Minibinder design against DinB from Sediminibacterium

The target was the putative damage-inducible protein DinB from Sediminibacterium.

Target sequence: MVWGVENNMKEKEKIAALFEAFYGGDCWIGLNFKQAIEGVNENLAAKSLGEGHNSIWQLVSHLIYWRKTVLIRLVGVLGTPSMSDFYQPAHTDRQAWEEVLAQFRDVQEELVKVIRQFPEEKMDEPSPMKSQTYYQLLTGCLQHDAYHMGQIILLKKML

Starting binder sequence: NIKEEFKELLEELFKKAEKLSNPYARYAIIAIIKDLIRDYAYLDDEFLEEAMEFIKELIEILKKQ

Every structure and outcome here is a computed prediction, and none has been checked by experiment.

Candidate 1. Swapping in D35F gave a much weaker predicted binder. D35, on the binder's second helix, had lain against target K68 and formed a salt bridge with it. Phenylalanine cannot pair with that charge, which may have contributed, but the variant had no reliable pose to inspect. The starting sequence remained the working design.

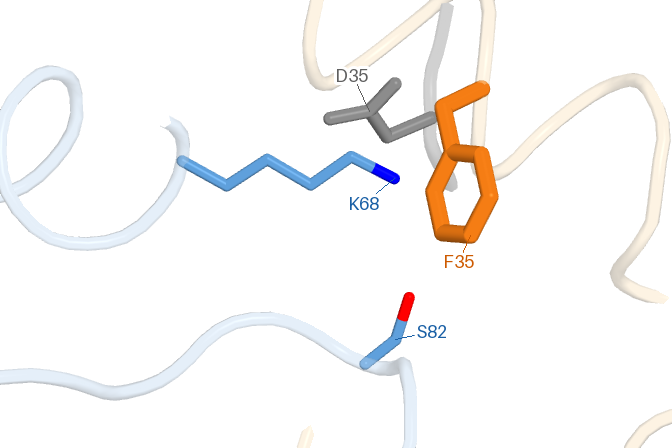
D35F near target K68 and S82, overlaid on the earlier pose, with the old side chain gray, the new one orange and target residues blue. Each close-up shows one of several predicted models, with close polar atoms joined by dashes; the text follows the consensus of the predictions, so the two can differ.

Candidate 2. A31L sharply lowered predicted affinity and was dropped. The small A31 on the second helix had rested against target E110. A branched, nonpolar leucine may have fitted poorly beside that acid, though no dependable binding mode emerged to show it.

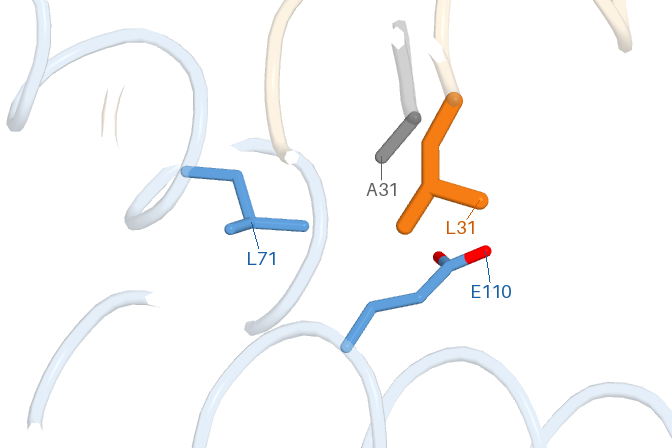
A31L overlaid on the earlier pose, with target L71 and E110.

Candidate 3. Introduced into the third helix, E57M was a large setback for predicted binding. E57 had lain against V77 in a target loop. Methionine would ordinarily suit a valine neighbor, so that contact did not explain the loss, and the variant could not be placed with confidence.

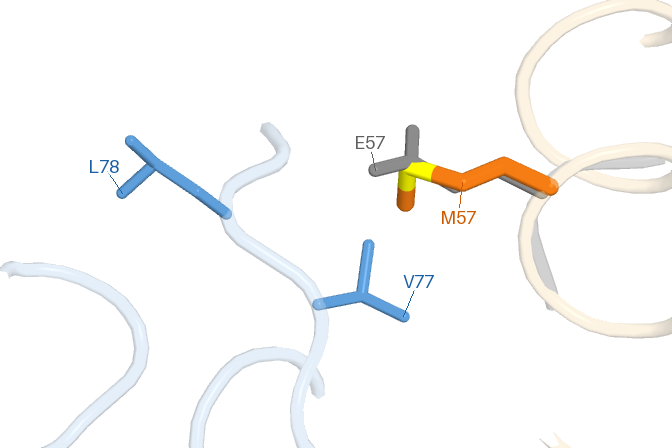
E57M overlaid on the earlier pose, with target V77 and L78.

Candidate 4. With D35N swapped in, the binder was predicted to be far weaker, and its position on the target became uncertain. Asparagine keeps roughly the shape of aspartate but has no charge. This suggested that the starting design relied on the salt bridge to target K68.

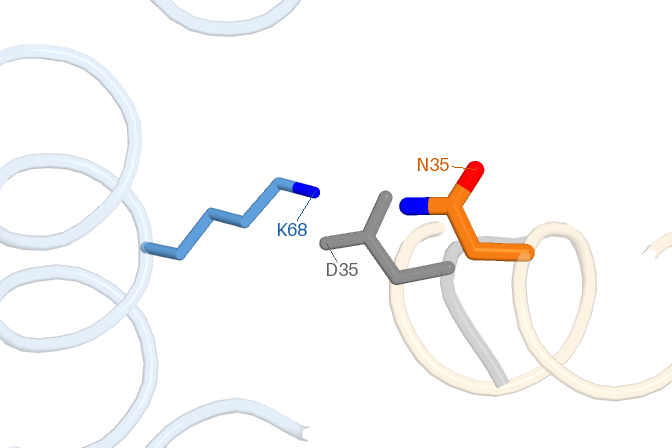
D35N overlaid on the earlier pose, with target K68.

Candidate 5. E57F cut predicted affinity steeply and left no trustworthy pose. Like methionine, the aromatic ring offered target V77 a more hydrophobic partner, yet did not help. The glutamate's charge or its tolerance of water may have mattered, though it had no salt bridge to the target. E57 stayed.

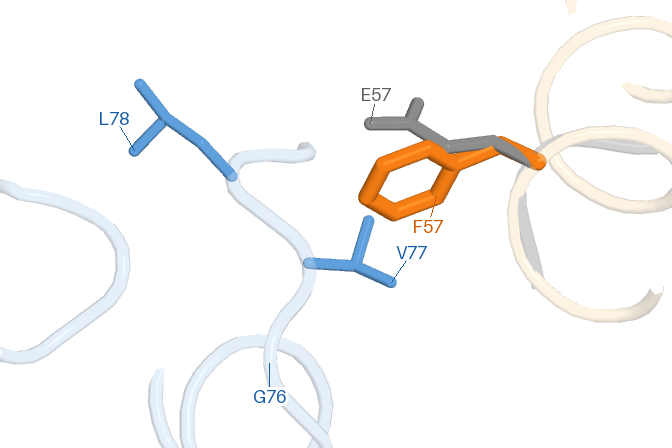
E57F overlaid on the earlier pose, with target G76, V77 and L78.

Candidate 6. Introduced into the binder, F54S was a setback for predicted binding. From the third helix, F54 had covered target I72 and V77. A small polar serine probably left that hydrophobic patch poorly covered, although the new pose was too uncertain to confirm this.

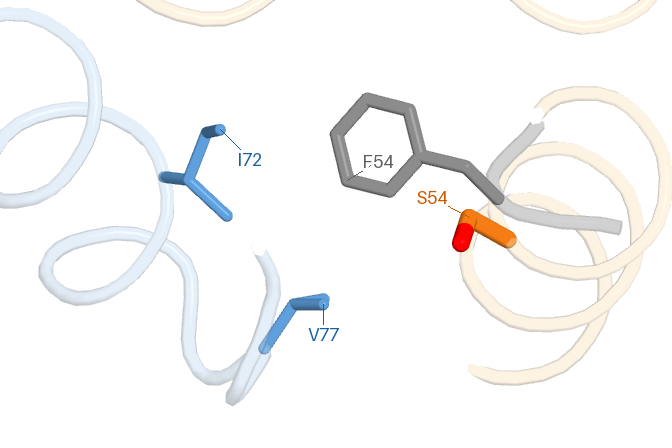
F54S overlaid on the earlier pose, with target I72 and V77.

Candidate 7. Swapping in I29M produced a weaker predicted binder with no well-defined placement. I29 on the second helix had sat against target V75. Both side chains are hydrophobic, so the compact, branched isoleucine may simply have fitted better than the longer, more flexible methionine.

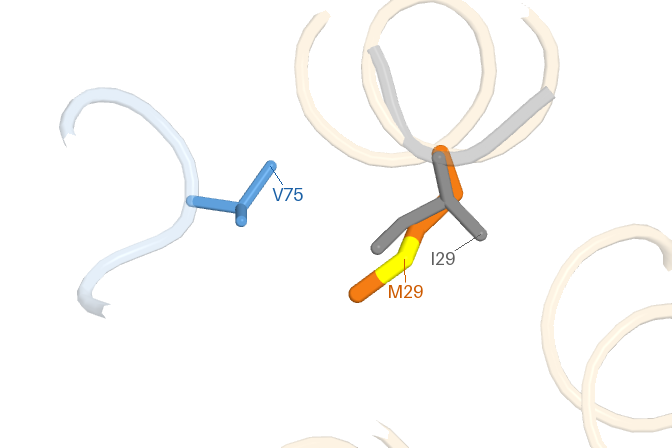
I29M, with target V75.

Candidate 8. R38D greatly reduced predicted affinity. R38, on the second helix, had sat close to the like charge of target K68, so an acid might have seemed a better match. The old contact did not account for the result, and no reliable new pose was found. One possibility was that the nearby binder acids D35 and D39 made another negative charge unwelcome.

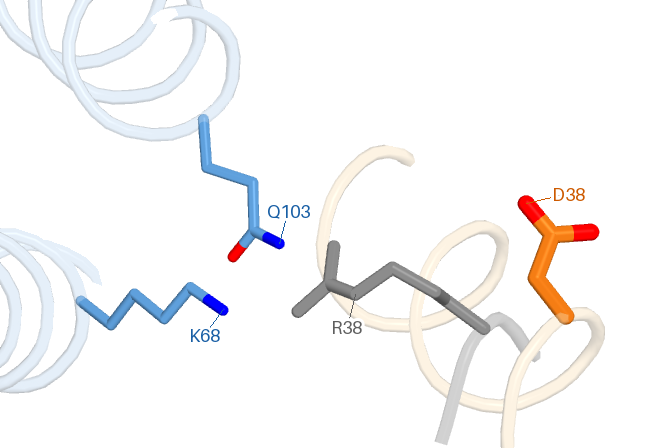
R38D overlaid on the earlier pose, with target K68 and Q103.

Candidate 9. A31N proved a major setback for modelled binding, leaving the binder without a settled position. Asparagine could in principle hydrogen-bond to target E110, but burying an amide is costly unless its partners line up well. Neither it nor leucine had matched alanine here.

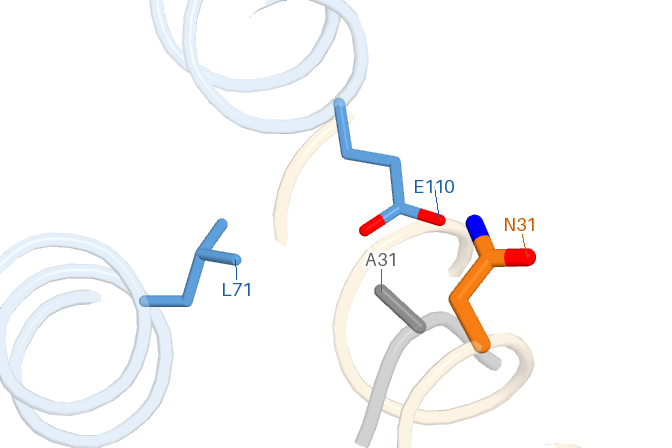
A31N overlaid on the earlier pose, with target L71 and E110.

Candidate 10. Swapping in I32F+K34L+I61S gave a far weaker predicted binder that could not be reliably placed. On the second helix, a ring replaced the isoleucine against target I72, and leucine removed the charge that paired with target E110. On the third, serine replaced a hydrophobic partner of target V77. Any of these could have been responsible, and all were discarded.

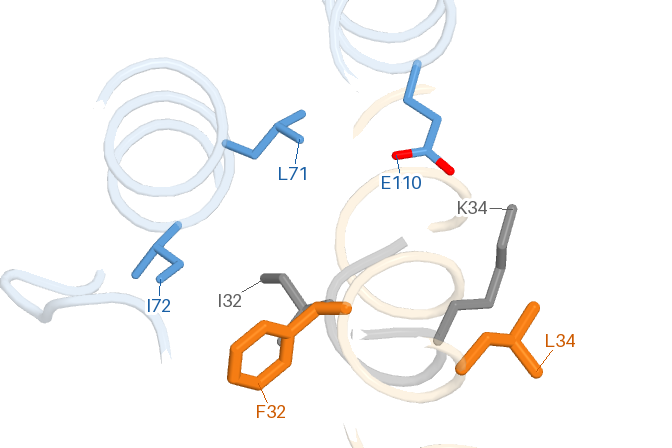
I32F and K34L overlaid on the earlier pose, with target L71, I72 and E110.

Candidate 11. K16I+D35F+F54L lowered predicted affinity by a wide margin, with no dependable pose. K16, on the first helix, had made no consistent contact with the target. The other edits removed the salt bridge to target K68 and shrank the side chain over target I72 and V77. D35F had already fared badly alone, so little could be concluded about its companions.

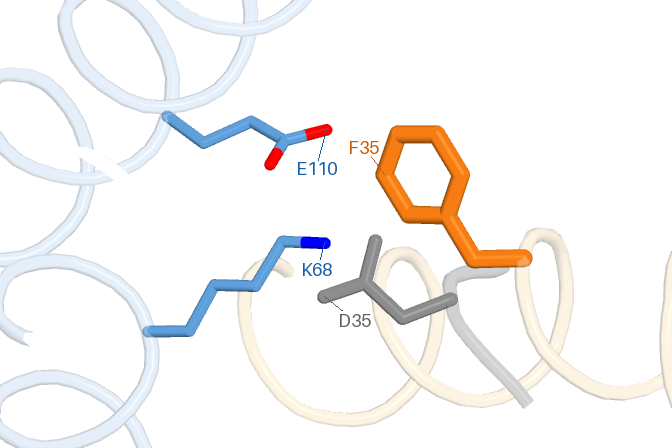
D35F overlaid on the earlier pose, with target K68 and E110.

Candidate 12. Introduced alone, D35S was a severe setback for predicted binding, and the pose was again unresolved. Serine is short and uncharged, so it could neither keep the salt bridge to target K68 nor offer much packing in exchange. The starting sequence was still the working design.

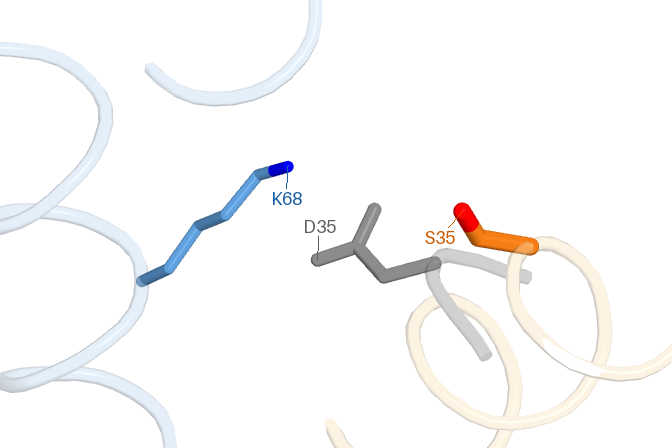
D35S overlaid on the earlier pose, with target K68.

Candidate 13. With A31Y swapped in, the binder was predicted to be stronger. Where alanine had touched only target E110, tyrosine also reached target K68, L71 and V107. Its flat ring and polar tip plausibly suited this mix of hydrophobic and charged neighbors better than leucine or asparagine had, so size alone had not been their problem. This became the working design.

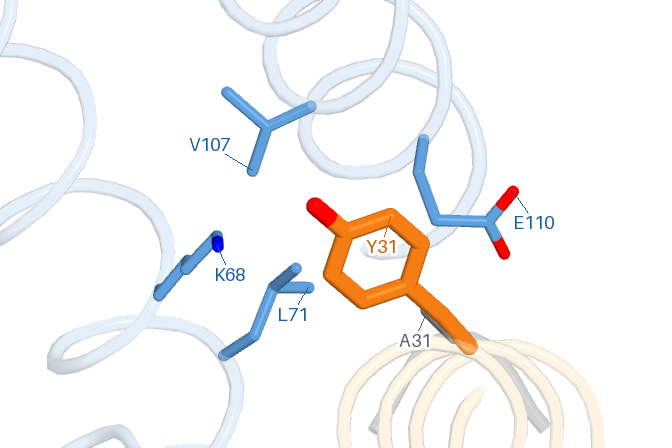
A31Y, with target K68, L71, V107 and E110.

Candidate 14. F47Q raised predicted affinity and was carried forward. Neither the old nor the new residue, on the third helix, touched the target consistently, so direct contacts did not explain the gain. Replacing a hydrophobic ring with a polar amide may have helped indirectly.

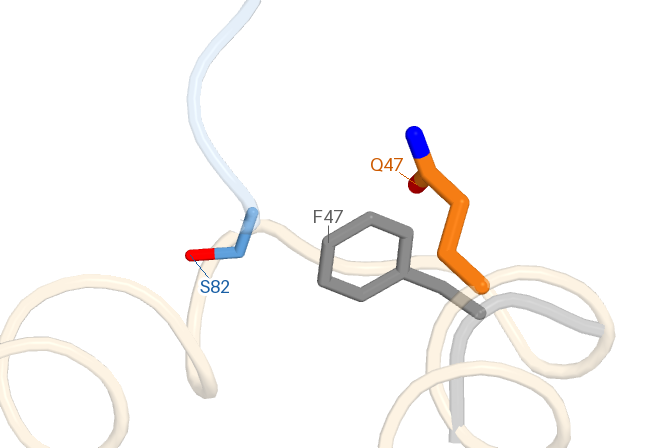
F47Q, with target S82.

Candidate 15. Introduced into the second helix, A25L was an improvement for predicted binding. Alanine had only grazed target V75, whereas leucine was long enough to nestle against it, probably burying more hydrophobic surface. Binder I61 also regained its contact with target V77. The working design now carried A25L+A31Y+F47Q.

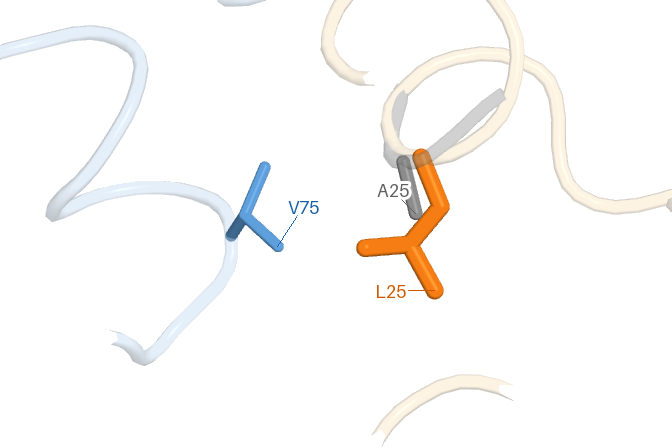
A25L, with target V75.

Candidate 16. Swapping D35F into this updated design left a much weaker predicted binder with no reliable pose. D35 had still been paired with target K68, and the accumulated edits did not make up for its replacement. The new ring may also have competed for room with binder Y31, one helical turn away. The edit was not kept.

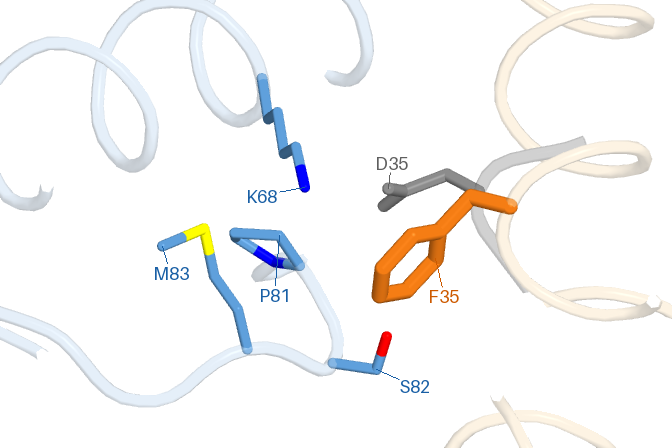
D35F overlaid on the earlier pose, with target K68, P81, S82 and M83.

Candidate 17. Y27N left predicted affinity about where it was. Y27 on the second helix had lain against target K113 and Q117. Asparagine kept the K113 contact and hydrogen-bonded to Q117, perhaps trading packing for a polar interaction of similar value. The working design retained tyrosine.

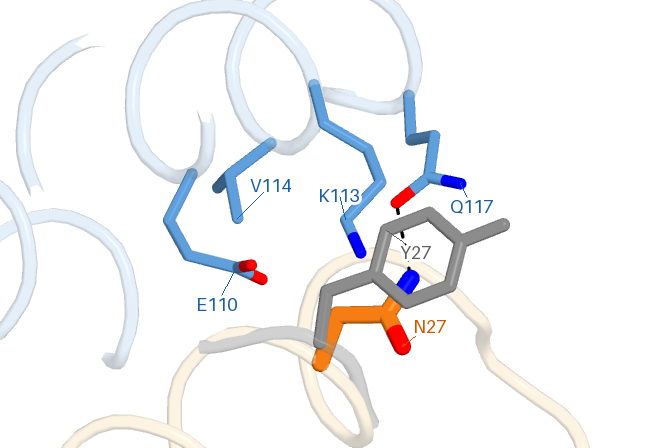
Y27N, with target E110, K113, V114 and Q117.

Candidate 18. Y24K was a large setback for predicted binding and was dropped. Near the start of the second helix, Y24 had spread across target V114, Q117, F118 and P119. A flexible, charged lysine was probably a poor substitute for a ring on this largely nonpolar surface, though the variant's own pose was uncertain.

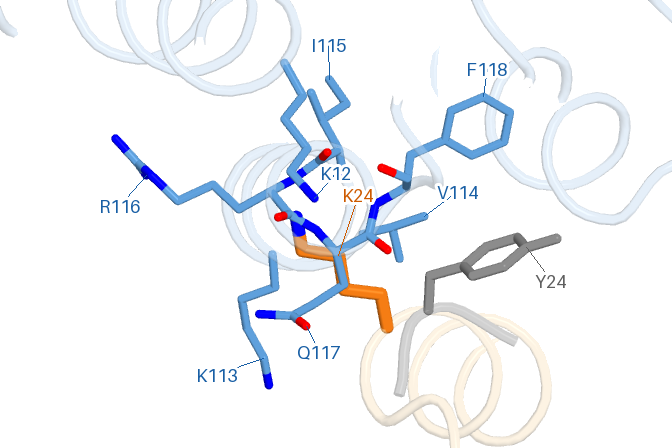
Y24K overlaid on the earlier pose, with target residues including V114, Q117 and F118.

Candidate 19. Swapping in Y31A+D35F+F54L gave a stronger predicted binder, which became the working design. Back at alanine, position 31 gave up target K68 and V107 but still touched L71 and E110. F35 exchanged the salt bridge for packing against target K68, L71 and I72, while L54 kept target I72 and let go of V77. Elsewhere, binder I32 reached target L71, binder K34 paired again with target E110, and binder R38 left the vicinity of target K68 and formed a salt bridge with target E99. Binder D39 lost its packing and hydrogen bond with target S82.

The smaller residues at 31 and 54 may have made room for F35, but no edit could be credited alone. Candidate 11 had also combined A31, F35 and L54, so L25, Q47 or the absence of K16I presumably mattered too.

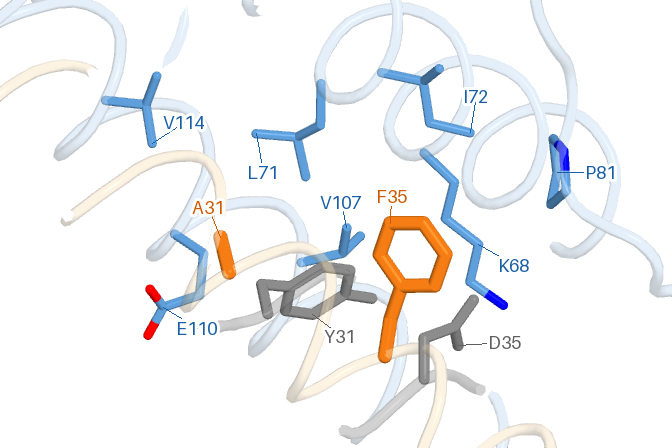
Y31A and D35F, with target residues including K68, L71, I72 and E110.

The best design overall was candidate 19, which differed from the start by A25L+D35F+F47Q+F54L. It was predicted to bind far better than the starting sequence, and its interface was modelled with confidence.

Final binder sequence: NIKEEFKELLEELFKKAEKLSNPYLRYAIIAIIKFLIRDYAYLDDEQLEEAMELIKELIEILKKQ

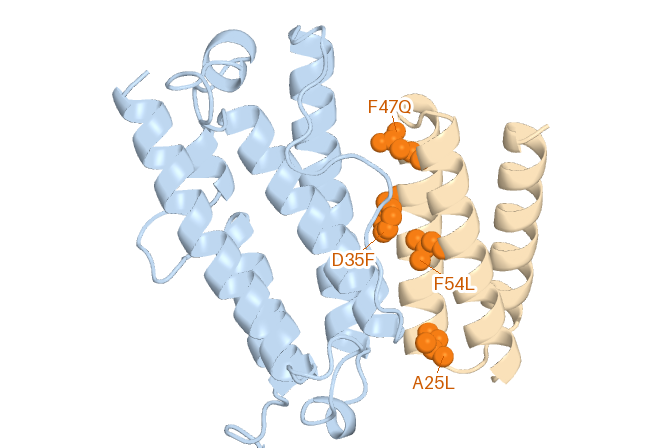
The final complex, with the target pale blue, the binder pale orange and side chains that differ from the start as orange spheres.

The predictions favored hydrophobic coverage of target L71, I72, V75 and V77, mainly from the binder's second helix with support from the third. Leucine at 25 and isoleucine at 29 suited V75, while F35, I32 and L54 gathered around I72, and E57 and I61 flanked V77. Binder Y24 covered target Q117, F118 and P119, with A28 against target V114. Position 27 accepted either tyrosine or asparagine.

Charged partners bordered this patch in the final model. Binder K34 paired with target E110, despite lying near target K113, binder R38 with target E99 and D106, and binder D39 with target K68. Binder Y42 and L43 met target M83, and Q47 and A51 hydrogen-bonded to target S82, though these contacts were not shown to cause the gains.

Positions 31, 35 and 54 were best chosen together. The predictions favored either Y31 with D35 and F54 or, better still alongside L25 and Q47, A31 with F35 and L54. They went against replacing D35 on its own, and against lysine at 24, methionine at 29, leucine or asparagine at 31, aspartate at 38, serine at 54, and methionine or phenylalanine at 57.